Designing a nanobody against GldH

The target was GldH, a gliding motility-associated lipoprotein from Bacteroides, and the binder was a nanobody of 113 residues.

The target sequence, which may be one domain of the protein: MNSRRKTNPTAFGRNLLQLLAVCALCACDKQAVYHNFHSLPSEGWSKQDTVVFDVTVPDSQTNYRLDIEIRNTNRYPYQDIGLGLCYCGPGISQTTTDSLHYILADRQGHWKGEGWGGLYQTRFPAGTIRIDSAGTYRLKLIHTLPNETLPGINDIGIRLVRQAGGSYPHQSAEK

The starting nanobody: QVQLQESGGGLVQAGGSLRLSCAASGNLDGIYSMGWYRQAPGKEREFVAAILEGDYPHYADSVKGRFTISRDNAKNTVYLQMNSLKPEDTAVYYCASDSNDYWGQGTQVTVSS

Backbone model:
């Protein structure tokens, strides 16, 4: 229940529940301009398999926080995961490529994610993206572990959120 | 703290339907997921269904296709629509949040043959 209930009975006249439906999209994820997942094959995530997100960004001259979300099962055999992230599109003067490393389980093997019936979901920061031009951007993810086929990753997703203050200097150093 | 209150349980004939509700109240900061477990007499509690952040539903195999979980974030309420009920669905159904952090008191579901 991450979303906040934003009931506003006075907004836009008599259809307060319908206004809350618009705010419920924002309240489910209040600042996300994009929040979506791709399912991976039950036999595993191939090292050759690039997961592609086509993201339409409505704003120009805006900084966004990028989050990566991973849903793993108990079949995932490691404590950590390595990902390669690449993104490009209009308004980005050069393609950005990042190597990302995330911890999914503690040293005792307990998953850090929210667990339900053997499915665990974790959200990780992946940095800040500066978007100069509204448009459609392509984000690509691969796993960088040595496995040809990585078992136990059910879904991988991204979440793009506007940052307060927009044009603030360099925020990619955020821990 | 978080309080969870279940409702909607009862007696129903096999093949029938019930809708359970779980209303959450209290300090809901940091609560991202809610779901249902059930416990039949003499059995261990078992997972039924959950709705994760991003409104992603997840189901136990035994209920997939028959049960539907949904959430109304404006009301802090999660629903479990149970269709095609079978006698083996008879149990006390418990609402939970963040998998194991908070639990409701349970609501009895009884499916007669």
């Amino acid at each position: 229940m991450n979303s906040r209930r934003k009931t506003n009975p006075t907004a836009f006249g008599r259809n307060l529940l319908q206004l809350l439906a618009v705010c419920a999209l924002c309240a489910c994820d209040k600042q996300a301009v994009y929040h979506n997942f791709h399912s991976l094959p039950s036999e595993g995530w191939s090292k050759q398999d690039t997961v592609v997100f086509d993201v339409t960004v409505p704003d120009s001259q805006t900084n966004y926080r990028l989050d990566i979300e991973i849903r793993n099962t108990n079949r995932y055999p490691y404590q950590d995961i390595g990902l390669g992230l690449c993104y490009c599109g209009p308004g980005i003067s050069q393609t950005t490529t990042d190597s990302l490393h995330y911890i999914l389980a503690d040293r005792q093997g307990h998953w850090k994610g929210e667990g339900w019936g053997g499915l665990y979901q974790t959200r990780f920061p992946a940095g800040t993206i500066r978007i100069d031009s509204a448009g459609t951007y392509r984000l690509k993810l691969i796993h960088t572990l040595p496995n040809e086929t990585l078992p136990g990753i059910n879904d991988i997703g991204i979440r793009l959120v506007r940052q307060a203050g927009g044009s603030y200097p360099h925020q990619s150093a955020e821990k | 703290q978080v309080q969870l209150q279940e409702s909607g349980g009862g007696l129903v004939q096999a093949g029938g339907s019930l809708r359970l509700s779980c209303a959450a109240s209290g300090n809901l900061d940091g609560i991202y997921s809610m779901g249902w477990y059930r416990q039949a007499p003499g059995k261990e509690r078992e997972f039924v269904a959950a709705i994760l952040e991003g409104d992603y539903p997840h189901y136990a195999d035994s209920v997939k296709g028959r049960f539907t979980i949904s959430r109304d974030n404006a009301k802090n309420t999660v629903y479990l629509q149970m269709n095609s009920l079978k006698p083996e669905d008879t149990a006390v159904y418990y609402c939970a949040s963040d998998s194991n952090d908070y639990w409701g008191q349970g609501t009895q579901v009884t499916v007669s043959s």

The site lay mostly on the target's strands. It included the ring-bearing His35, Phe37 and Trp116, the charged Glu69, Arg71, Glu114 and Arg123, and nearby Leu119 and Gln121, with Gly117 in a loop. Numbering runs sequentially along each chain, without an antibody scheme.

All structures and binding effects here were model predictions, and experiments might show something different. Each step changed the template, meaning the best nanobody so far, and was compared with it.

Step 1. In the nanobody's CDR3, aspartate 98 went to valine and serine 99 to asparagine. Asp98 had rested against the target's Glu114, acid beside acid, while Ser99 only brushed that residue. Predicted affinity was about the same, and the template stayed. The pose shifted, with Val98 grazing the target's Trp116 and Asn99 still just reaching Glu114. Relief from repulsion may have been offset by lost packing.

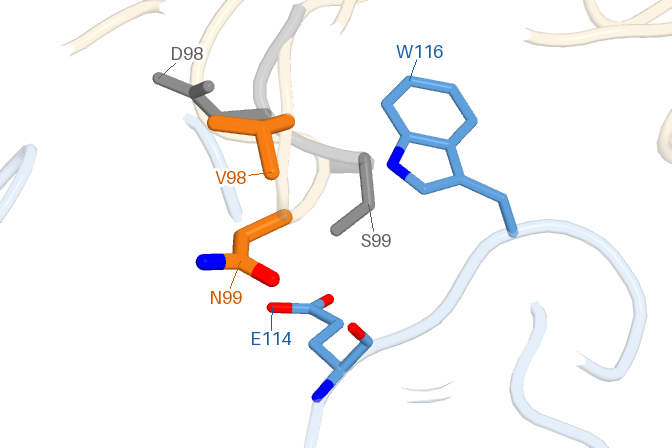
Aspartate 98 to valine and serine 99 to asparagine near the target's Glu114 and Trp116, with old side chains gray, new ones orange and target residues blue. Here and below, any dashes link polar atoms that lie close in one sampled model; the discussion ignores those that don't recur across predictions.

Step 2. Next came tyrosine 56 to leucine in CDR2, where the ring had lain against the target's Arg71 and Leu119. Computed binding went down, and the substitution was dropped. The model could no longer place the nanobody reliably. A flat ring can cover both an arginine and a greasy neighbor, which the shorter, branched leucine probably could not.

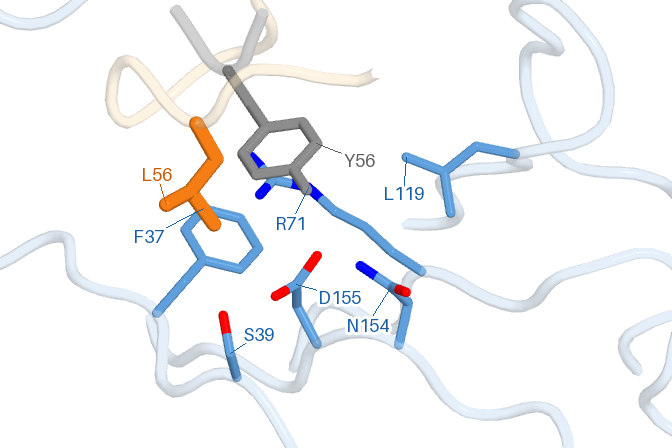
Tyrosine 56 to leucine, with the target's Phe37, Arg71, Leu119 and Asn154.

Step 3. The neighboring substitution was aspartate 55 to leucine, at a CDR2 position with no lasting target contact. This was expected to hurt, so Asp55 remained. No dependable pose emerged, and the contacts did not explain why. Aspartate often stabilizes tight turns, so the loop's own shape may have suffered.

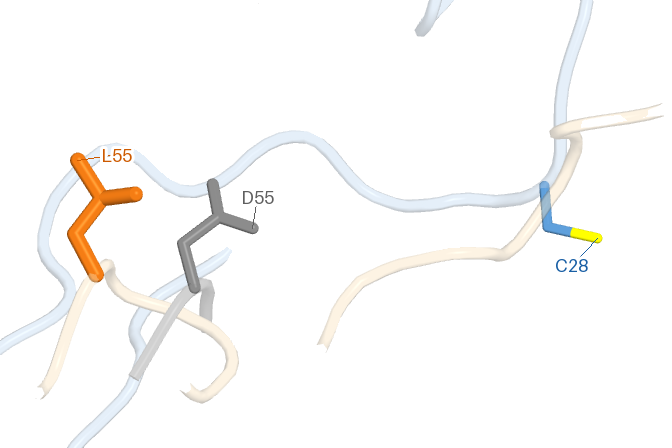
Aspartate 55 to leucine, with the target's Cys28.

Step 4. Also in CDR2, leucine 52 was changed to histidine. The leucine had nestled against the target's Trp116 and Gln121. Predicted affinity fell, and the template kept its leucine. The variant's placement was uncertain, perhaps because a rigid, polar ring was a poor replacement for a hydrocarbon beside the tryptophan.

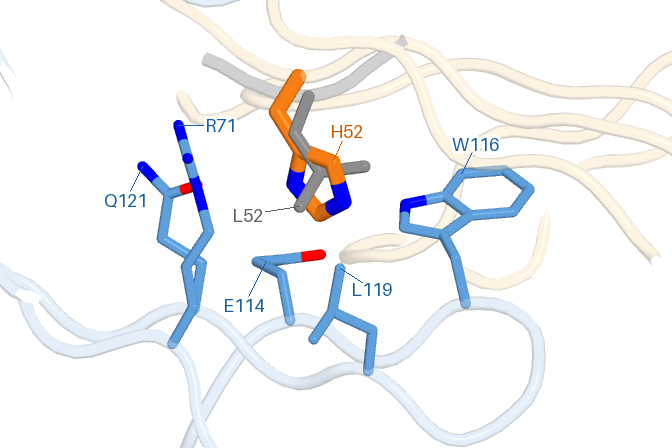
Leucine 52 to histidine, overlaid on the template's pose, with the target's Trp116 and Gln121.

Step 5. In CDR1, serine 33 to phenylalanine was paired with methionine 34 to isoleucine. Ser33 had both packed against and hydrogen-bonded to the target's Trp116, which Met34 scarcely reached. Predicted affinity was lower, and neither was kept. No convincing complex formed in the model. Phenylalanine lacks the hydroxyl and might have crowded the tryptophan, though the isoleucine could also have contributed.

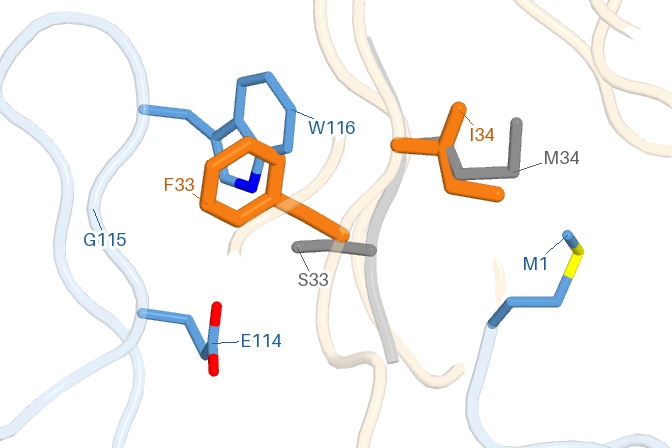
Serine 33 to phenylalanine and methionine 34 to isoleucine, overlaid on the template's pose, near the target's Glu114 and Trp116.

Step 6. Leucine 28, a CDR1 residue making no regular contact with the target, was changed to isoleucine. Computed binding held about level, leaving the template in place. Ile28 stayed clear of the target too. The pose moved and the nanobody's Tyr56 gained a hydrogen bond to the target's Asn154, apparently to little effect.

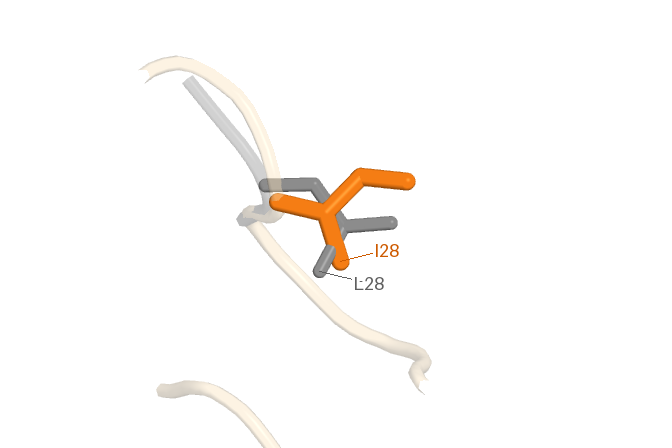
Leucine 28 to isoleucine, with no target residue near enough to draw.

Step 7. At the same noncontacting position, leucine 28 to aspartate introduced a negative charge. This was expected neither to help nor to hurt, and it was not adopted. Asp28 found no partner, while a shift in pose ended the packing between the nanobody's Asp98 and the target's Glu114. That contact between acids seemed dispensable.

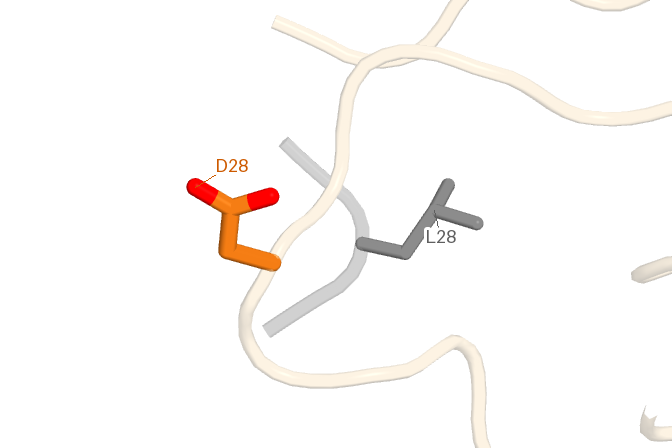
Leucine 28 to aspartate, with no target residue within drawing range.

Step 8. Glycine 35 to lysine put a long side chain at the end of CDR1, where the glycine had lightly touched the target's Trp116. Predicted affinity fell, so the glycine stayed. The model found no pose it could trust. Plausibly, the absence of a side chain had left room for the tryptophan.

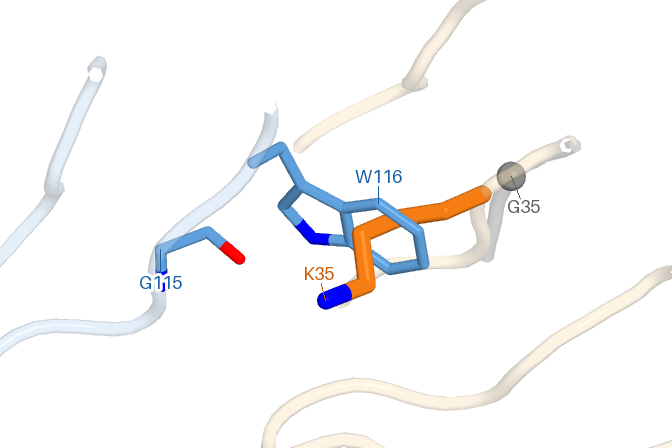
Glycine 35 to lysine, overlaid on the template's pose, with the target's Gly115 and Trp116.

Step 9. Leucine 28 to phenylalanine placed a ring where the leucine had held no target contact. Predicted affinity hardly moved, and the template was unchanged. Phe28 made no stable contact either, and the shifted pose again lost the packing of the nanobody's Asp98 against the target's Glu114. Branched, acidic and aromatic replacements had fared alike, presumably because this position lay outside the interface.

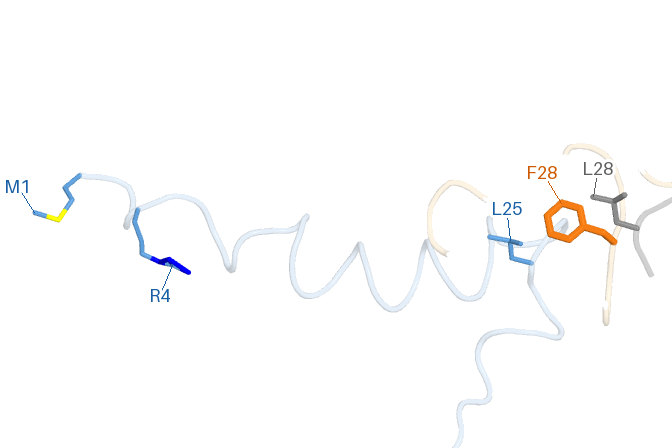
Leucine 28 to phenylalanine, with the target's Met1, Arg4 and Leu25.

Step 10. Two CDR1 substitutions came together, tyrosine 32 to alanine and glycine 35 to methionine. Tyr32 had no consistent partner, and Gly35 sat at the edge of the target's Trp116. Computed binding went down, and both were discarded. The pose became unreliable. Crowding at position 35 would fit the earlier lysine result, but the alanine's share could not be separated.

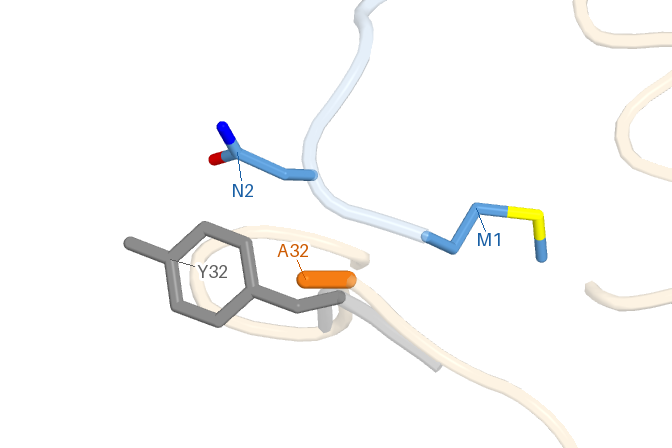
Tyrosine 32 to alanine, overlaid on the template's pose, with the target's Met1 and Asn2.

Step 11. In CDR2, glutamate 53 went to tyrosine. The glutamate had formed a salt bridge with the target's Arg123 while lying near the like-charged Glu69. Predicted affinity was much as before, and Glu53 was retained. In a shifted pose, Tyr53 leaned on the target's His35 and hydrogen-bonded through its own backbone to Arg71. These contacts, with the repulsion gone, may have roughly repaid the lost salt bridge.

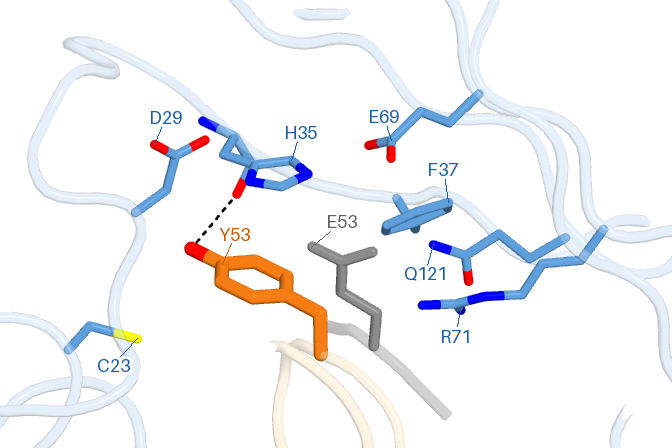
Glutamate 53 to tyrosine, with the target's His35, Glu69, Arg71 and Gln121.

Step 12. Aspartate 55 to phenylalanine in CDR2 was combined with serine 97 to threonine in CDR3. Asp55 had no firm target contact, and Ser97 only skimmed the target's Trp116. The pair was expected to hurt and was set aside. The nanobody could not be placed with confidence. Both hydrophobic replacements for Asp55 had now accompanied losses, suggesting a role in loop shape, although the threonine was never tested alone.

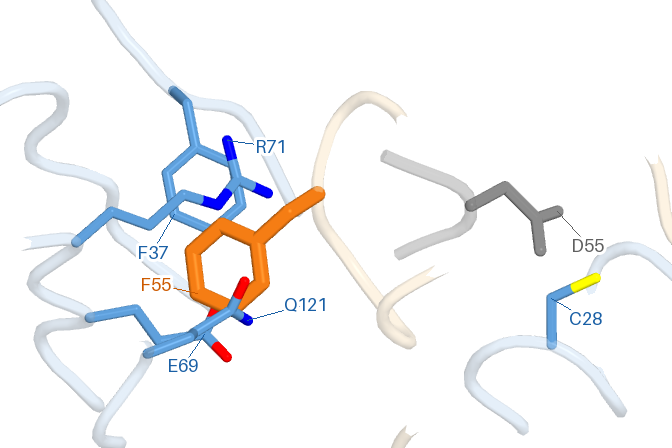
Aspartate 55 to phenylalanine, overlaid on the template's pose, with the target's Cys28, Phe37 and Arg71.

Step 13. Tyrosine 32 to leucine came with alanine 96 to asparagine. The CDR1 tyrosine had no settled contact, whereas Ala96 in CDR3 sat against the target's Trp116. Predicted affinity was lower, and the template stood. No clear binding arrangement appeared. A larger, polar amide may have fitted badly where a methyl group had met the tryptophan, but the leucine could not be excluded as a cause.

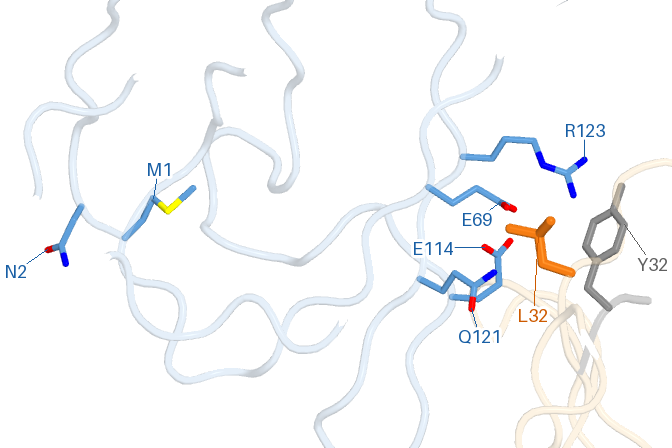
Tyrosine 32 to leucine, with the target's Met1, Asn2, Glu114 and Arg123.

Step 14. The substitutions here were tyrosine 32 to lysine and aspartate 98 to lysine. Tyr32 had lacked a steady partner, and Asp98 had pressed against the target's Glu114. Predicted affinity rose, and this variant became the template. The pose shifted so that Lys32 just reached Glu114 and Lys98 lay against the target's Trp116. Positive charge near the glutamate probably helped, as might a long side chain along the tryptophan. Removing the acid had brought no gain in step 1, but neither lysine could be credited individually.

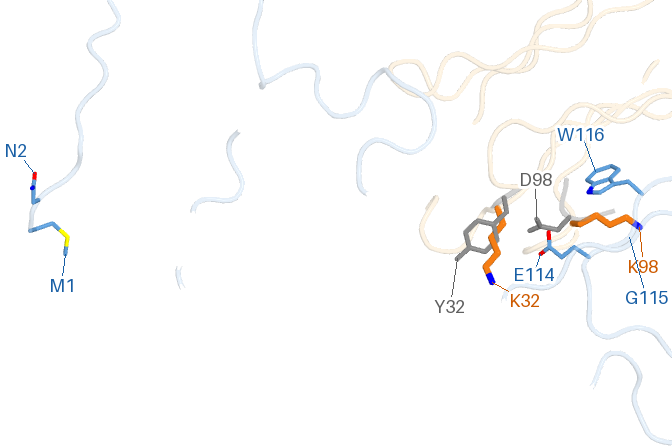
Aspartate 98 to lysine and tyrosine 32 to lysine, with the target's Glu114, Gly115 and Trp116.

Step 15. On this template, glycine 54 went to arginine in CDR2 and serine 99 to glycine in CDR3. They had made only glancing contacts, with the target's His35 and Glu114 respectively. Computed binding went up by a large margin, and both were carried forward. Arg54 packed against the target's His35 and Phe37 and hydrogen-bonded to the His35 backbone, while the backbone of Gly99 bonded to Glu114. Elsewhere, the nanobody's Leu52 gained packing against Arg71, and its Ser33 lost a hydrogen bond to Glu114. Covering two rings and freeing the CDR3 backbone were both plausible sources of the gain.

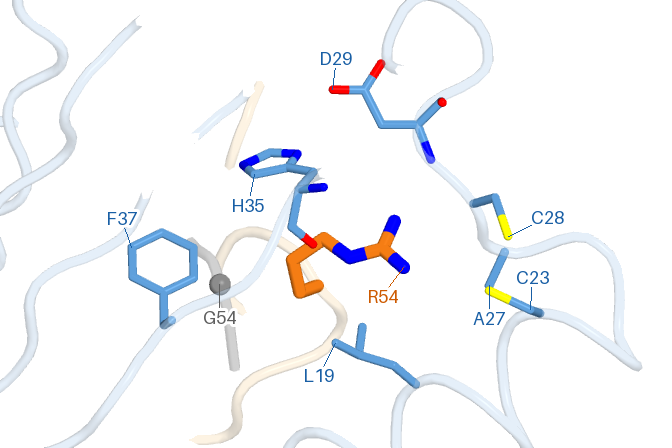
Glycine 54 to arginine, with the target's Cys28, Asp29, His35 and Phe37.

Step 16. Histidine 58 to tyrosine altered a CDR2 residue that had packed against the target's Trp116 and Leu119 and hydrogen-bonded to the backbones of Trp116 and Gly117. Predicted affinity fell, so His58 stayed. In the shifted pose, Tyr58 lay against all three residues and kept the bond to Gly117, but lost the one to Trp116. The compact histidine ring seemed better shaped to meet this stretch of backbone.

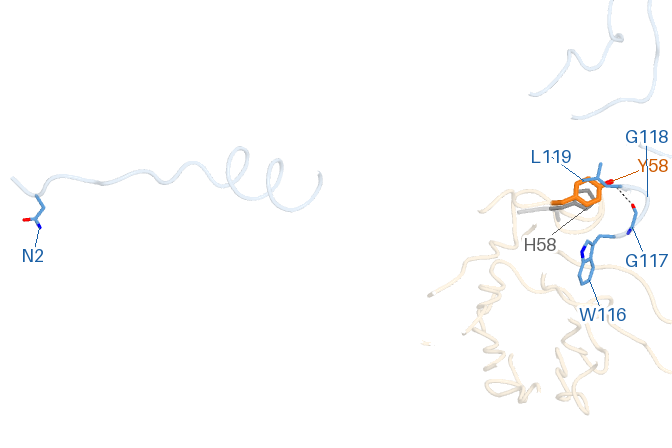
Histidine 58 to tyrosine, with the target's Trp116, Gly117 and Leu119.

Step 17. Arginine 54 to proline replaced the CDR2 residue that had covered the target's His35 and Phe37 and bonded to the His35 backbone. Predicted affinity was higher, and the proline entered the template. Pro54 kept the packing on both rings without the hydrogen bond. As the pose shifted, the nanobody's Lys32 settled against the target's Glu114 and its Leu52 left Arg71. Its Glu53 moved off His35 and exchanged its hydrogen bond to Gln121 for one made by its backbone. Arginine's charge therefore appeared unnecessary, and proline may have supplied the packing while stiffening the loop.

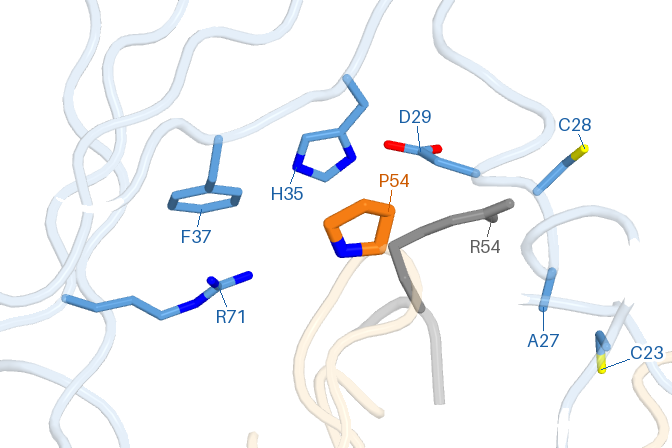
Arginine 54 to proline, with the target's His35, Phe37 and Arg71.

The best design overall carried Lys32, Pro54, Lys98 and Gly99. Its predicted affinity was far higher than that of the starting nanobody, and its interface was modelled with confidence.

The final sequence: QVQLQESGGGLVQAGGSLRLSCAASGNLDGIKSMGWYRQAPGKEREFVAAILEPDYPHYADSVKGRFTISRDNAKNTVYLQMNSLKPEDTAVYYCASKGNDYWGQGTQVTVSS

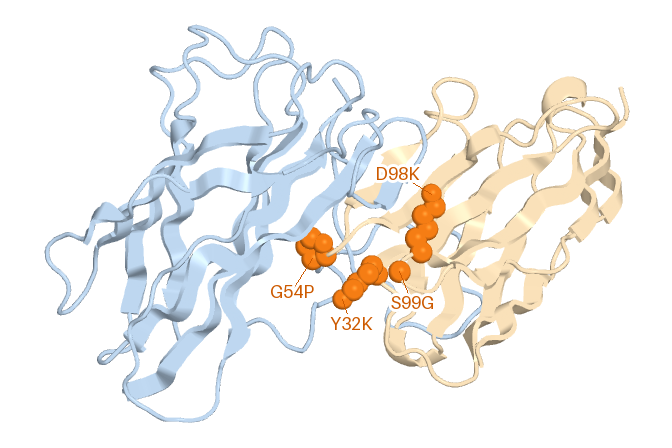
The whole final complex, with the target pale blue, the nanobody pale orange and the side chains that differ from the start as orange spheres.

Above all, the predictions favored a close fit around the target's Trp116. The nanobody supplied small residues at Ser33, Gly35, Ala50 and Ala96, framework rings at Tyr37 and Phe47, and a hydrophobic Leu52, though positions 37, 47 and 50 were never varied. His58 bonded to the target's backbone there, and Tyr56 provided a ring across the target's Arg71 and Leu119.

Around the target's Glu114, the predictions favored Lys32 and Lys98 as a pair, with Lys98 also bonding to the backbone of the target's Gly115, and Gly99 offering a backbone hydrogen bond. At the target's His35 and Phe37, they favored a side chain at position 54 that packed against both, proline more than arginine. Position 53 accepted glutamate or tyrosine, and position 28 tolerated everything tried.

The changes to avoid, by these predictions, were histidine at 52, leucine at 56, tyrosine at 58, hydrophobic replacements for Asp55 and long side chains at 35. Added bulk at 33 or 96 also looked unfavorable, although that evidence came only from paired substitutions.